The starting design was a 122-residue nanobody modelled against a bacterial four helix bundle protein.

Target sequence: MLSSFKDLVVWQKSMDLAVQIYSLCKKLPIDEQFGISTQMKRSVVSISSNIAEGFKRGGPKEFRQFLIIAQGSAAELESQILLCQRIFQIEI

Starting nanobody: EVQLQASGGGLVQAGGSLRLSCAASGSTFDLIVTAWYRQSPGKERELVAKSGLGDTKYADSVKGRFTISNDAAKNTVDLQMNSLKPEDTAVYYCNALVLIIGPIGFRLESVWGQGTQVTVSS

Here is the predicted structure of the unmutated complex.
């Protein structure tokens, strides 16, 4: 039985993504630590946080609402990664 | 895409027990809410048991006799039916609210299994 958001595959994958983003941010120039690095970290943390909060709130409609927010953060992160690739010519 | 397969139906004498099982398979997914419904001839489909998101509900007619449970490792949801009555005769359907995890995101989808016949004789 799923009794915690920690048992959700979607949450586990979002945590793995967060680790990857933090690793990517270490490769960026130091002057971006308060720029795009901060924004990407906020976006990726928001994904896992909203999954966890939606699950904890305990209803299908509320879970769906938080998942919509999480998907929005994922789209934001994707845009930030693409910008990062163009600016810094990083292959991901 | 996720598919549900119900099994375990059959013929049983009144007072007997039967265990229905519903197995989920397919793409990467989470089972968020799981349920069993039943439909007798000439009647509307009715909720029997529902579990998920911290809540478990039973129809009044089955409370104390039926138990819904799930096994996340096997992606199954079971309905243990004890003290069966002729009135429990119906086609039983499993249903789940599934979070499907795809390459471009994730979505919630309600998925139904095929029915399995339960017949309780006097």
């Amino acid at each position: 039985m799923l009794s915690s958001f920690k048992d959700l595959v979607v949450w586990q994958k979002s945590m793995d993504l967060a680790v990857q983003i933090y690793s990517l941010c270490k490769k960026l120039p130091i002057d971006e630590q308060f720029g795009i690095s901060t924004q990407m970290k906020r976006s990726v943390v928001s994904i896992s946080s909203n999954i966890a909060e939606g699950f904890k709130r305990g209803g299908p409609k509320e879970f769906r609402q938080f998942l919509i927010i999480a998907q929005g953060s994922a789209a934001e992160l994707e845009s930030q990664i693409l910008l990062c690739q163009r600016i810094f010519q990083i292959e991901i | 895409e996720v598919q549900l397969q119900a099994s375990g139906g059959g013929l049983v004498q009144a007072g007997g027990s039967l265990r229905l099982s519903c197995a989920a398979s397919g793409s990467t997914f989470d089972l968020i809410v799981t349920a069993w419904y039943r439909q007798s001839p000439g009647k509307e489909r009715e909720l029997v048991a529902k579990s998920g998101l911290g809540d478990t509900k039973y129809a009044d007619s089955v409370k104390g006799r039926f138990t819904i449970s799930n096994d996340a490792a096997k992606n199954t949801v079971d309905l243990q039916m004890n003290s069966l009555k002729p009135e429990d005769t119906a086609v039983y359907y499993c249903n789940a609210l599934v979070l499907i995890i795809g390459p471009i995101g994730f979505r919630l989808e309600s998925v139904w299994g095929q029915g399995t016949q339960v017949t309780v004789s006097s």

Residues are numbered sequentially along each chain, without an antibody numbering scheme. All structures here were computed, and every verdict on binding comes from assessing those predicted interfaces rather than from measurement.

The nanobody's CDR3 laid L99, I101, F106 and L108 across a largely hydrophobic helical surface around target V10, F63 and L67. In CDR1, D30 met target L8 to V10, and I32 touched F63. L53 in CDR2 and L97 in CDR3 reached the target's P60 region, while framework N70 contacted its M1. Each variant was compared with the parent sequence, meaning the best design up to that point.

The first variant was D30Y+F106Y. Binder D30 had packed against target L8 and V9 and hydrogen-bonded to the backbone of V9 and V10. F106 had rested on target V10, L67, A70 and Q71, with a backbone hydrogen bond to Q71. With both tyrosines introduced, the predicted complex was far weaker. No reliable pose emerged, and the pair alone could not show which change was responsible.

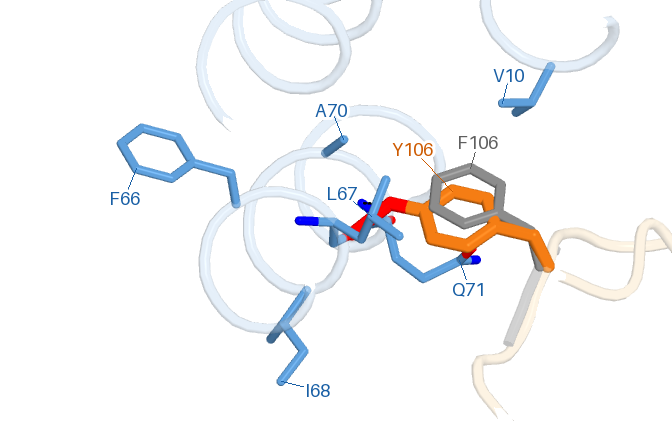
F106Y near target V10, L67, A70 and Q71, with the old side chain gray, the new one orange and target residues blue. Throughout, dashed lines are the polar contacts of just the one model drawn; the text goes by what most predictions agree on, which may be fewer bonds.

L31I altered a CDR1 residue that only grazed target L2. The modelled effect on binding was negligible, so the parent stayed. Isoleucine grazed L2 too, suggesting that this peripheral position hardly distinguished the two isomers.

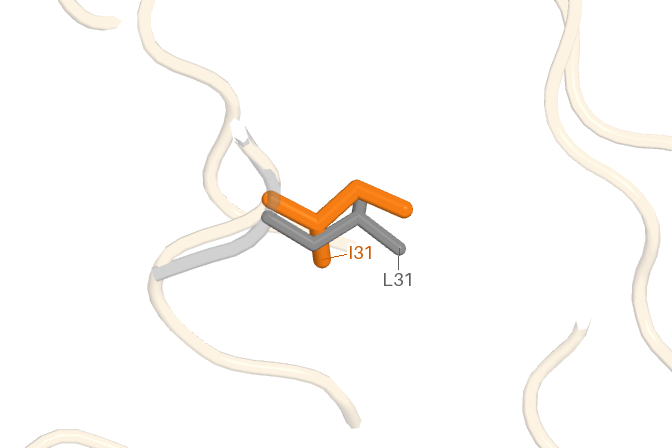
L31I, with no target residue close enough to be drawn.

D30S shortened the side chain that bonded to the backbone of target V9 and V10. The predicted interface was much less stable, and the nanobody had no dependable placement. A carboxylate can accept hydrogen bonds from exposed backbone NH groups near the start of a helix, and serine's short, neutral hydroxyl was probably a poor substitute.

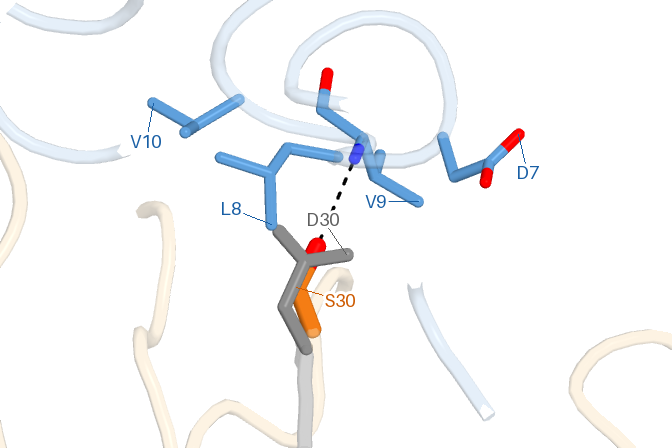
D30S beside target D7, L8, V9 and V10.

L53A trimmed the CDR2 leucine that lay against target F55, G58, G59 and P60. This was predicted to lower binding. The pose became uncertain, perhaps because a methyl group offered neither enough surface nor a polar group to engage this stretch.

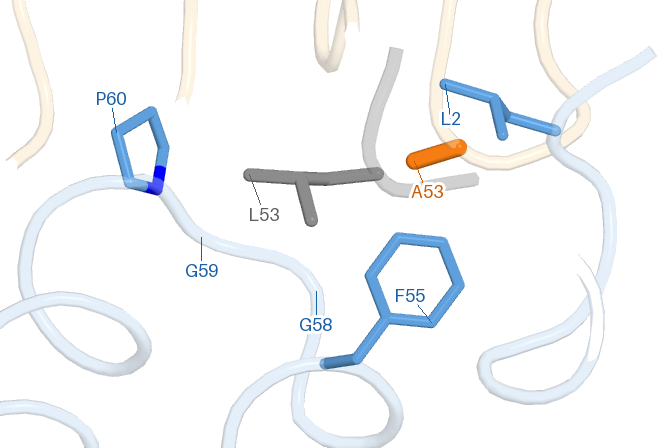
L53A near target F55, G58, G59 and P60.

D30F put an aromatic ring in place of the aspartate held against target L8, V9 and V10. The computed call was that binding fell sharply. No trustworthy pose was found. Phenylalanine's side chain cannot make aspartate's hydrogen bonds, and its bulk may also have fitted badly.

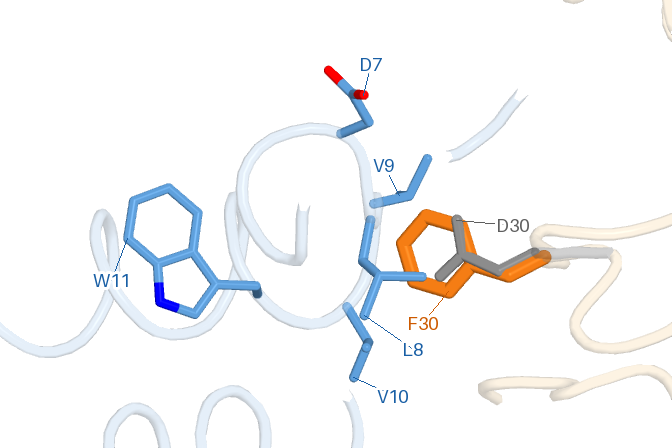
D30F, laid onto the earlier design's pose, near target D7 to W11.

L108M changed the CDR3 leucine touching target F63, R64 and L67. The model left the interface about as strong as before, and the parent was retained. Methionine reached the same residues, as might be expected of a similarly sized hydrophobic chain.

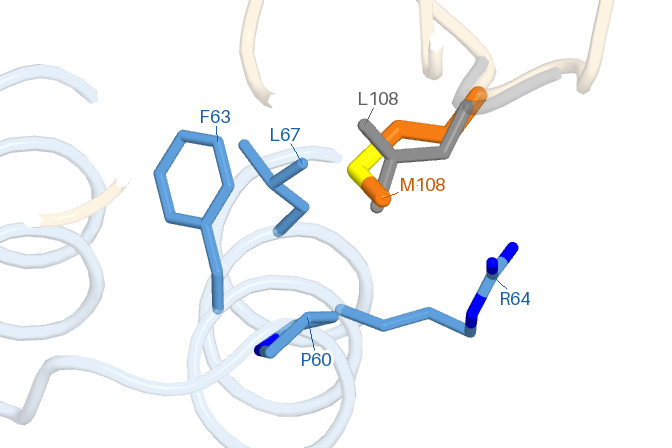
L108M beside target F63, R64 and L67.

V33E+L53N combined changes in CDR1 and CDR2. Binder V33 had only brushed target P60, while L53 covered F55 and G58 to P60. With this pair, the predicted complex was tighter, and the variant became the parent sequence. E33 formed a salt bridge with target R64, and N53 settled against F63. Binder I32, D55 and L97 gained contact with target L67, P60 and R64 respectively, while F106 left L67 and L108 left R64. Charge pairing may have helped, but this variant could not separate the two changes.

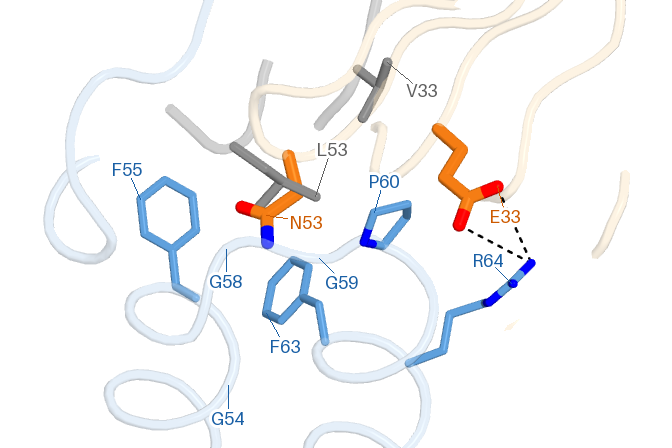
V33E+L53N near target F55, G59, P60, F63 and R64.

R107D reversed the charge of a CDR3 residue that scarcely met target Q71. The prediction was favorable, and the change was carried forward. D107 hydrogen-bonded to Q71, and binder F106 regained target L67. The shorter side chain may have suited the glutamine's amide and helped seat the loop.

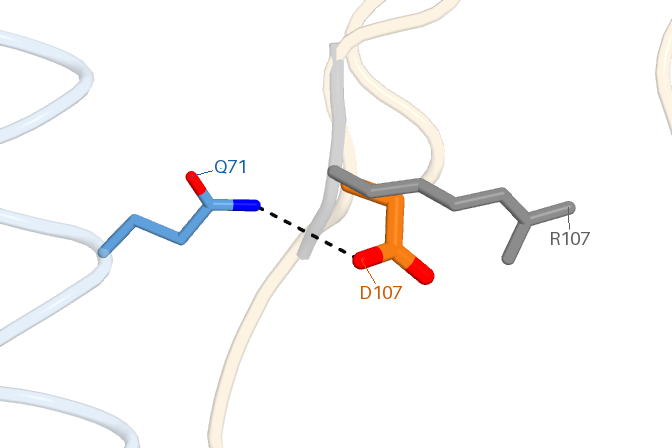
R107D beside target Q71.

G102R added a long, charged side chain at a CDR3 position with no consistent target contact. The modelled interface was more stable, making this the new parent. R102 made no lasting contact either, so direct interactions did not explain the gain. Binder I104 now reached target A74 and E33 touched P60, while the bond from D107 to Q71 disappeared. Replacing a flexible glycine may have shifted the loop's shape.

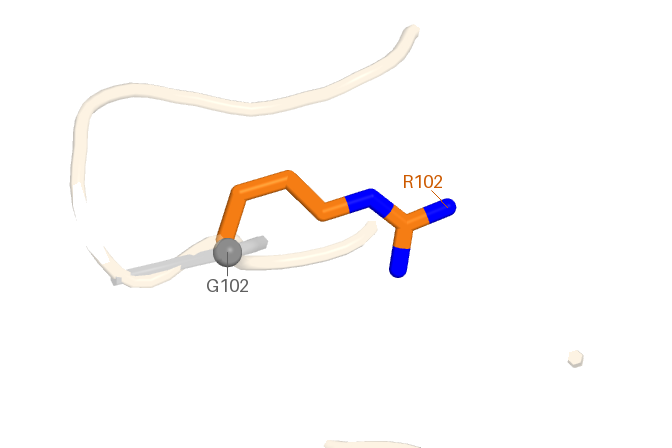
G102R, with no target residue near enough to be drawn.

L108F enlarged a binder leucine that by then touched only target L67. Introducing it was predicted to raise binding, and it joined the parent sequence. The ring spread over target R64, L67, I68 and Q71, and binder I104 gained L17. Broader coverage of the helix was a plausible reason.

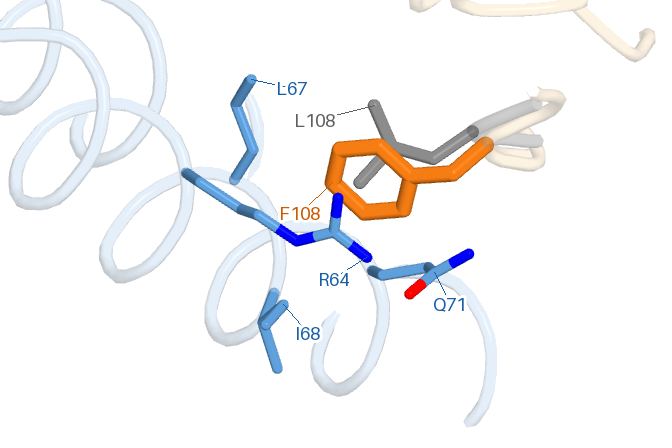
L108F against target R64, L67, I68 and Q71.

F106L replaced the binder ring lying on target V10, L67, A70 and Q71. Predicted binding went down. Leucine kept the backbone hydrogen bond and packing with Q71 but lost the rest. Binder I104 also left target L17 and A74, although I32 gained L67. The ring probably both filled this hydrophobic patch and supported the neighboring loop.

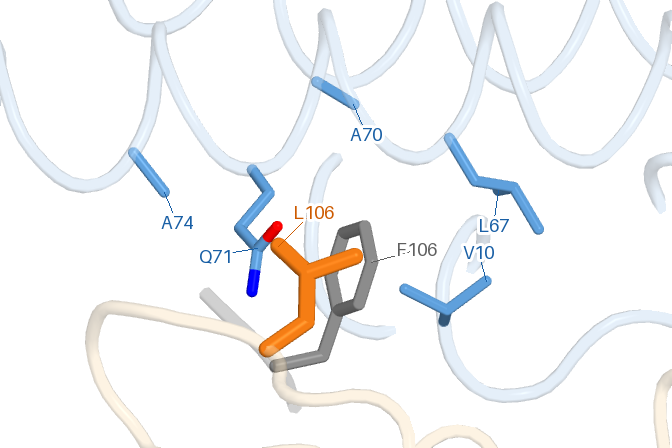
F106L near target V10, L67, A70 and Q71.

D30M exchanged the aspartate bonded to the backbone of target V9 and V10 for a flexible hydrophobic chain. The model indicated a greatly weakened interface. Methionine packed on L8 and V10 without those hydrogen bonds. Binder I32 gained target L67 and N53 gained G59, while I104 lost A74. Together with the other replacements at position 30, this suggested that packing could not stand in for the carboxylate.

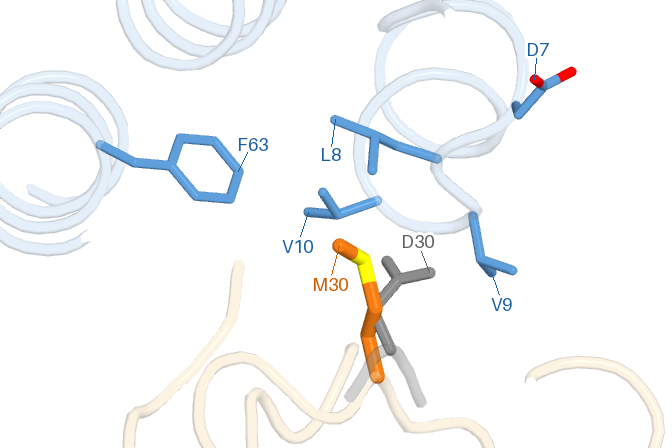
D30M beside target L8, V9 and V10.

G105E placed an acid at a CDR3 glycine that lightly touched target A74. The computed complex was weaker. E105 sat close to target E78, and binder I104 and F106 lost A74 and L67 respectively, though I32 gained L67. Repulsion between the acids was a likely cause, possibly compounded by losing glycine's backbone freedom.

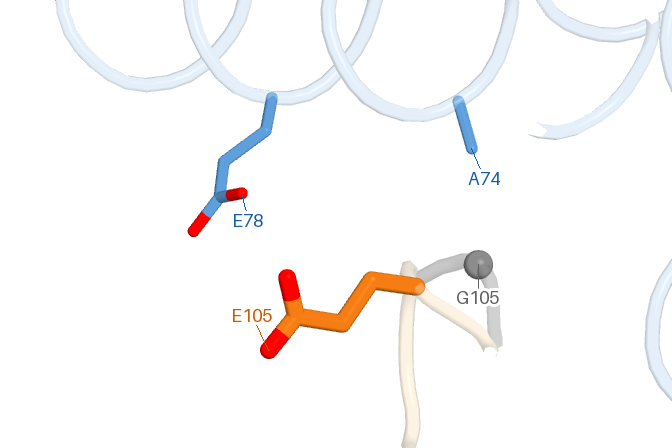
G105E near target A74 and E78.

F108M removed the binder ring spanning target R64, L67, I68 and Q71. Predicted binding was essentially unaffected, and the parent kept its phenylalanine. Methionine touched only L67, so the contacts did not explain the tie. Since methionine had also matched leucine earlier, the position appeared tolerant of sizeable hydrophobic residues, and the ring's wider coverage was an uncertain explanation for its earlier gain.

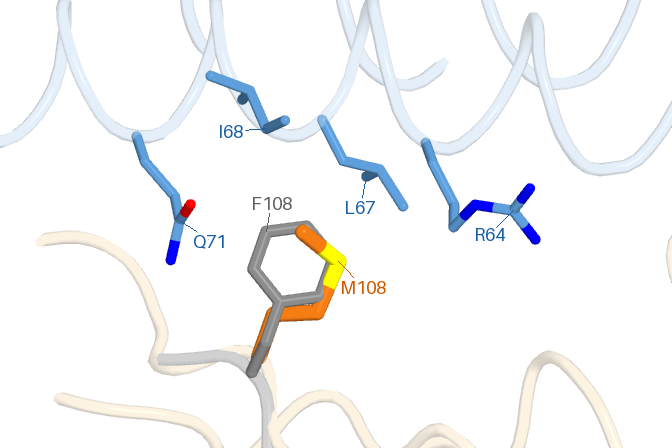
F108M near target R64, L67, I68 and Q71.

N53L restored the original CDR2 leucine. In the parent, N53 packed on target F63 and by now also hydrogen-bonded to the backbone of G59. The reversion gave a less stable modelled interface. Leucine touched F55 and F63 but could not make that bond, and binder E33 lost target P60. This isolated a benefit of asparagine in this background, probably from its polar contact with the loop.

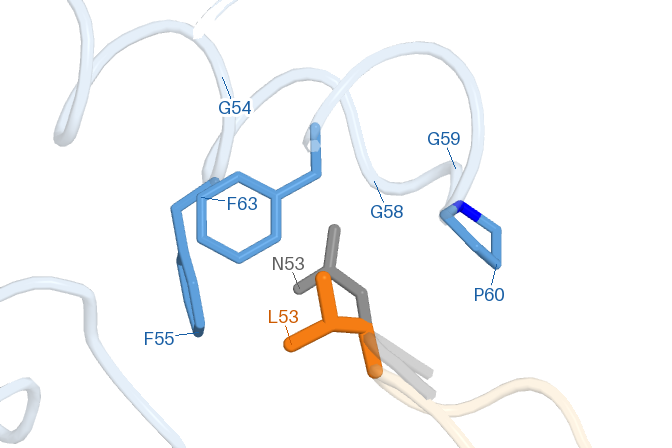
N53L near target F55, G59, P60 and F63.

L99I moved the branch point of a CDR3 side chain resting on target V10 and L67. This was predicted to reduce binding. Isoleucine kept both partners, but binder I104 lost target L17 and A74. Branching closer to the backbone may have disturbed the loop's fit farther along.

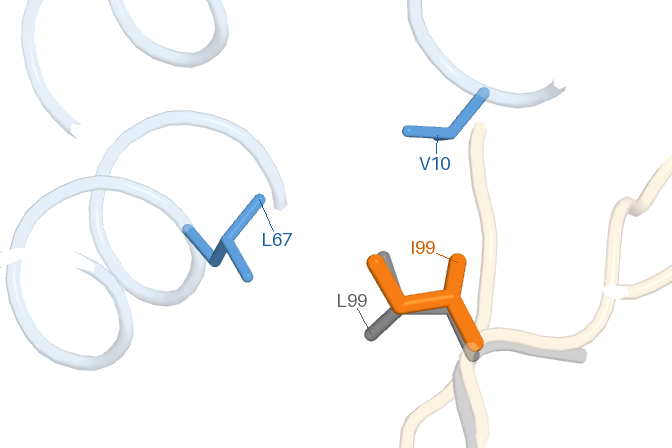
L99I beside target V10 and L67.

The best design overall carried V33E+L53N+G102R+R107D+L108F. It had a confidently modelled interface and was predicted to bind far better than the starting nanobody.

Final nanobody: EVQLQASGGGLVQAGGSLRLSCAASGSTFDLIETAWYRQSPGKERELVAKSGNGDTKYADSVKGRFTISNDAAKNTVDLQMNSLKPEDTAVYYCNALVLIIRPIGFDFESVWGQGTQVTVSS

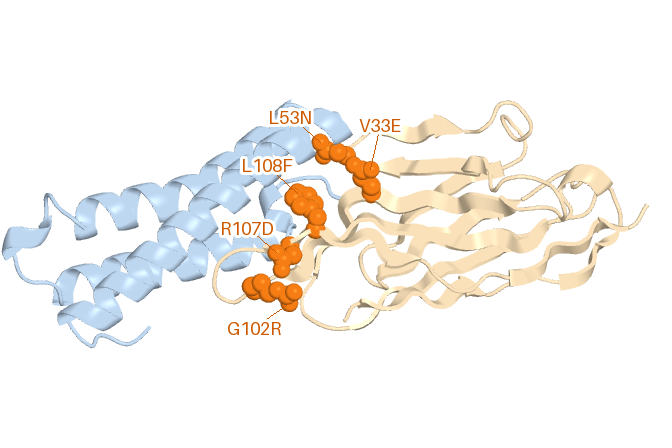
The final complex, with the target pale blue, the binder pale orange and side chains that differ from the start as orange spheres.

Against this target, the predictions favored a hydrophobic CDR3 surface supported by well-placed polar anchors. The clearest requirement was aspartate at binder position 30, bonding to the backbone of target V9 and V10. Asparagine at 53 suited the backbone of target G59 and the side chain of F63. In CDR3, the models preferred leucine at 99 against target V10 and L67, and phenylalanine at 106 across V10, L67, A70 and Q71. Position 108 took a sizeable hydrophobic residue, with phenylalanine and methionine about equal. Contact between binder I104 and target L17 and A74 tended to accompany better predictions, although I104 itself was never changed.

R102 and D107 were also favored, possibly through loop shape, since neither held a steady contact in the final model. E33 was never tested alone, and its salt bridge did not persist. The predictions argued against replacing D30, shrinking position 53 to alanine, removing the ring at 106, using isoleucine at 99, or placing an acid at 105 beside target E78.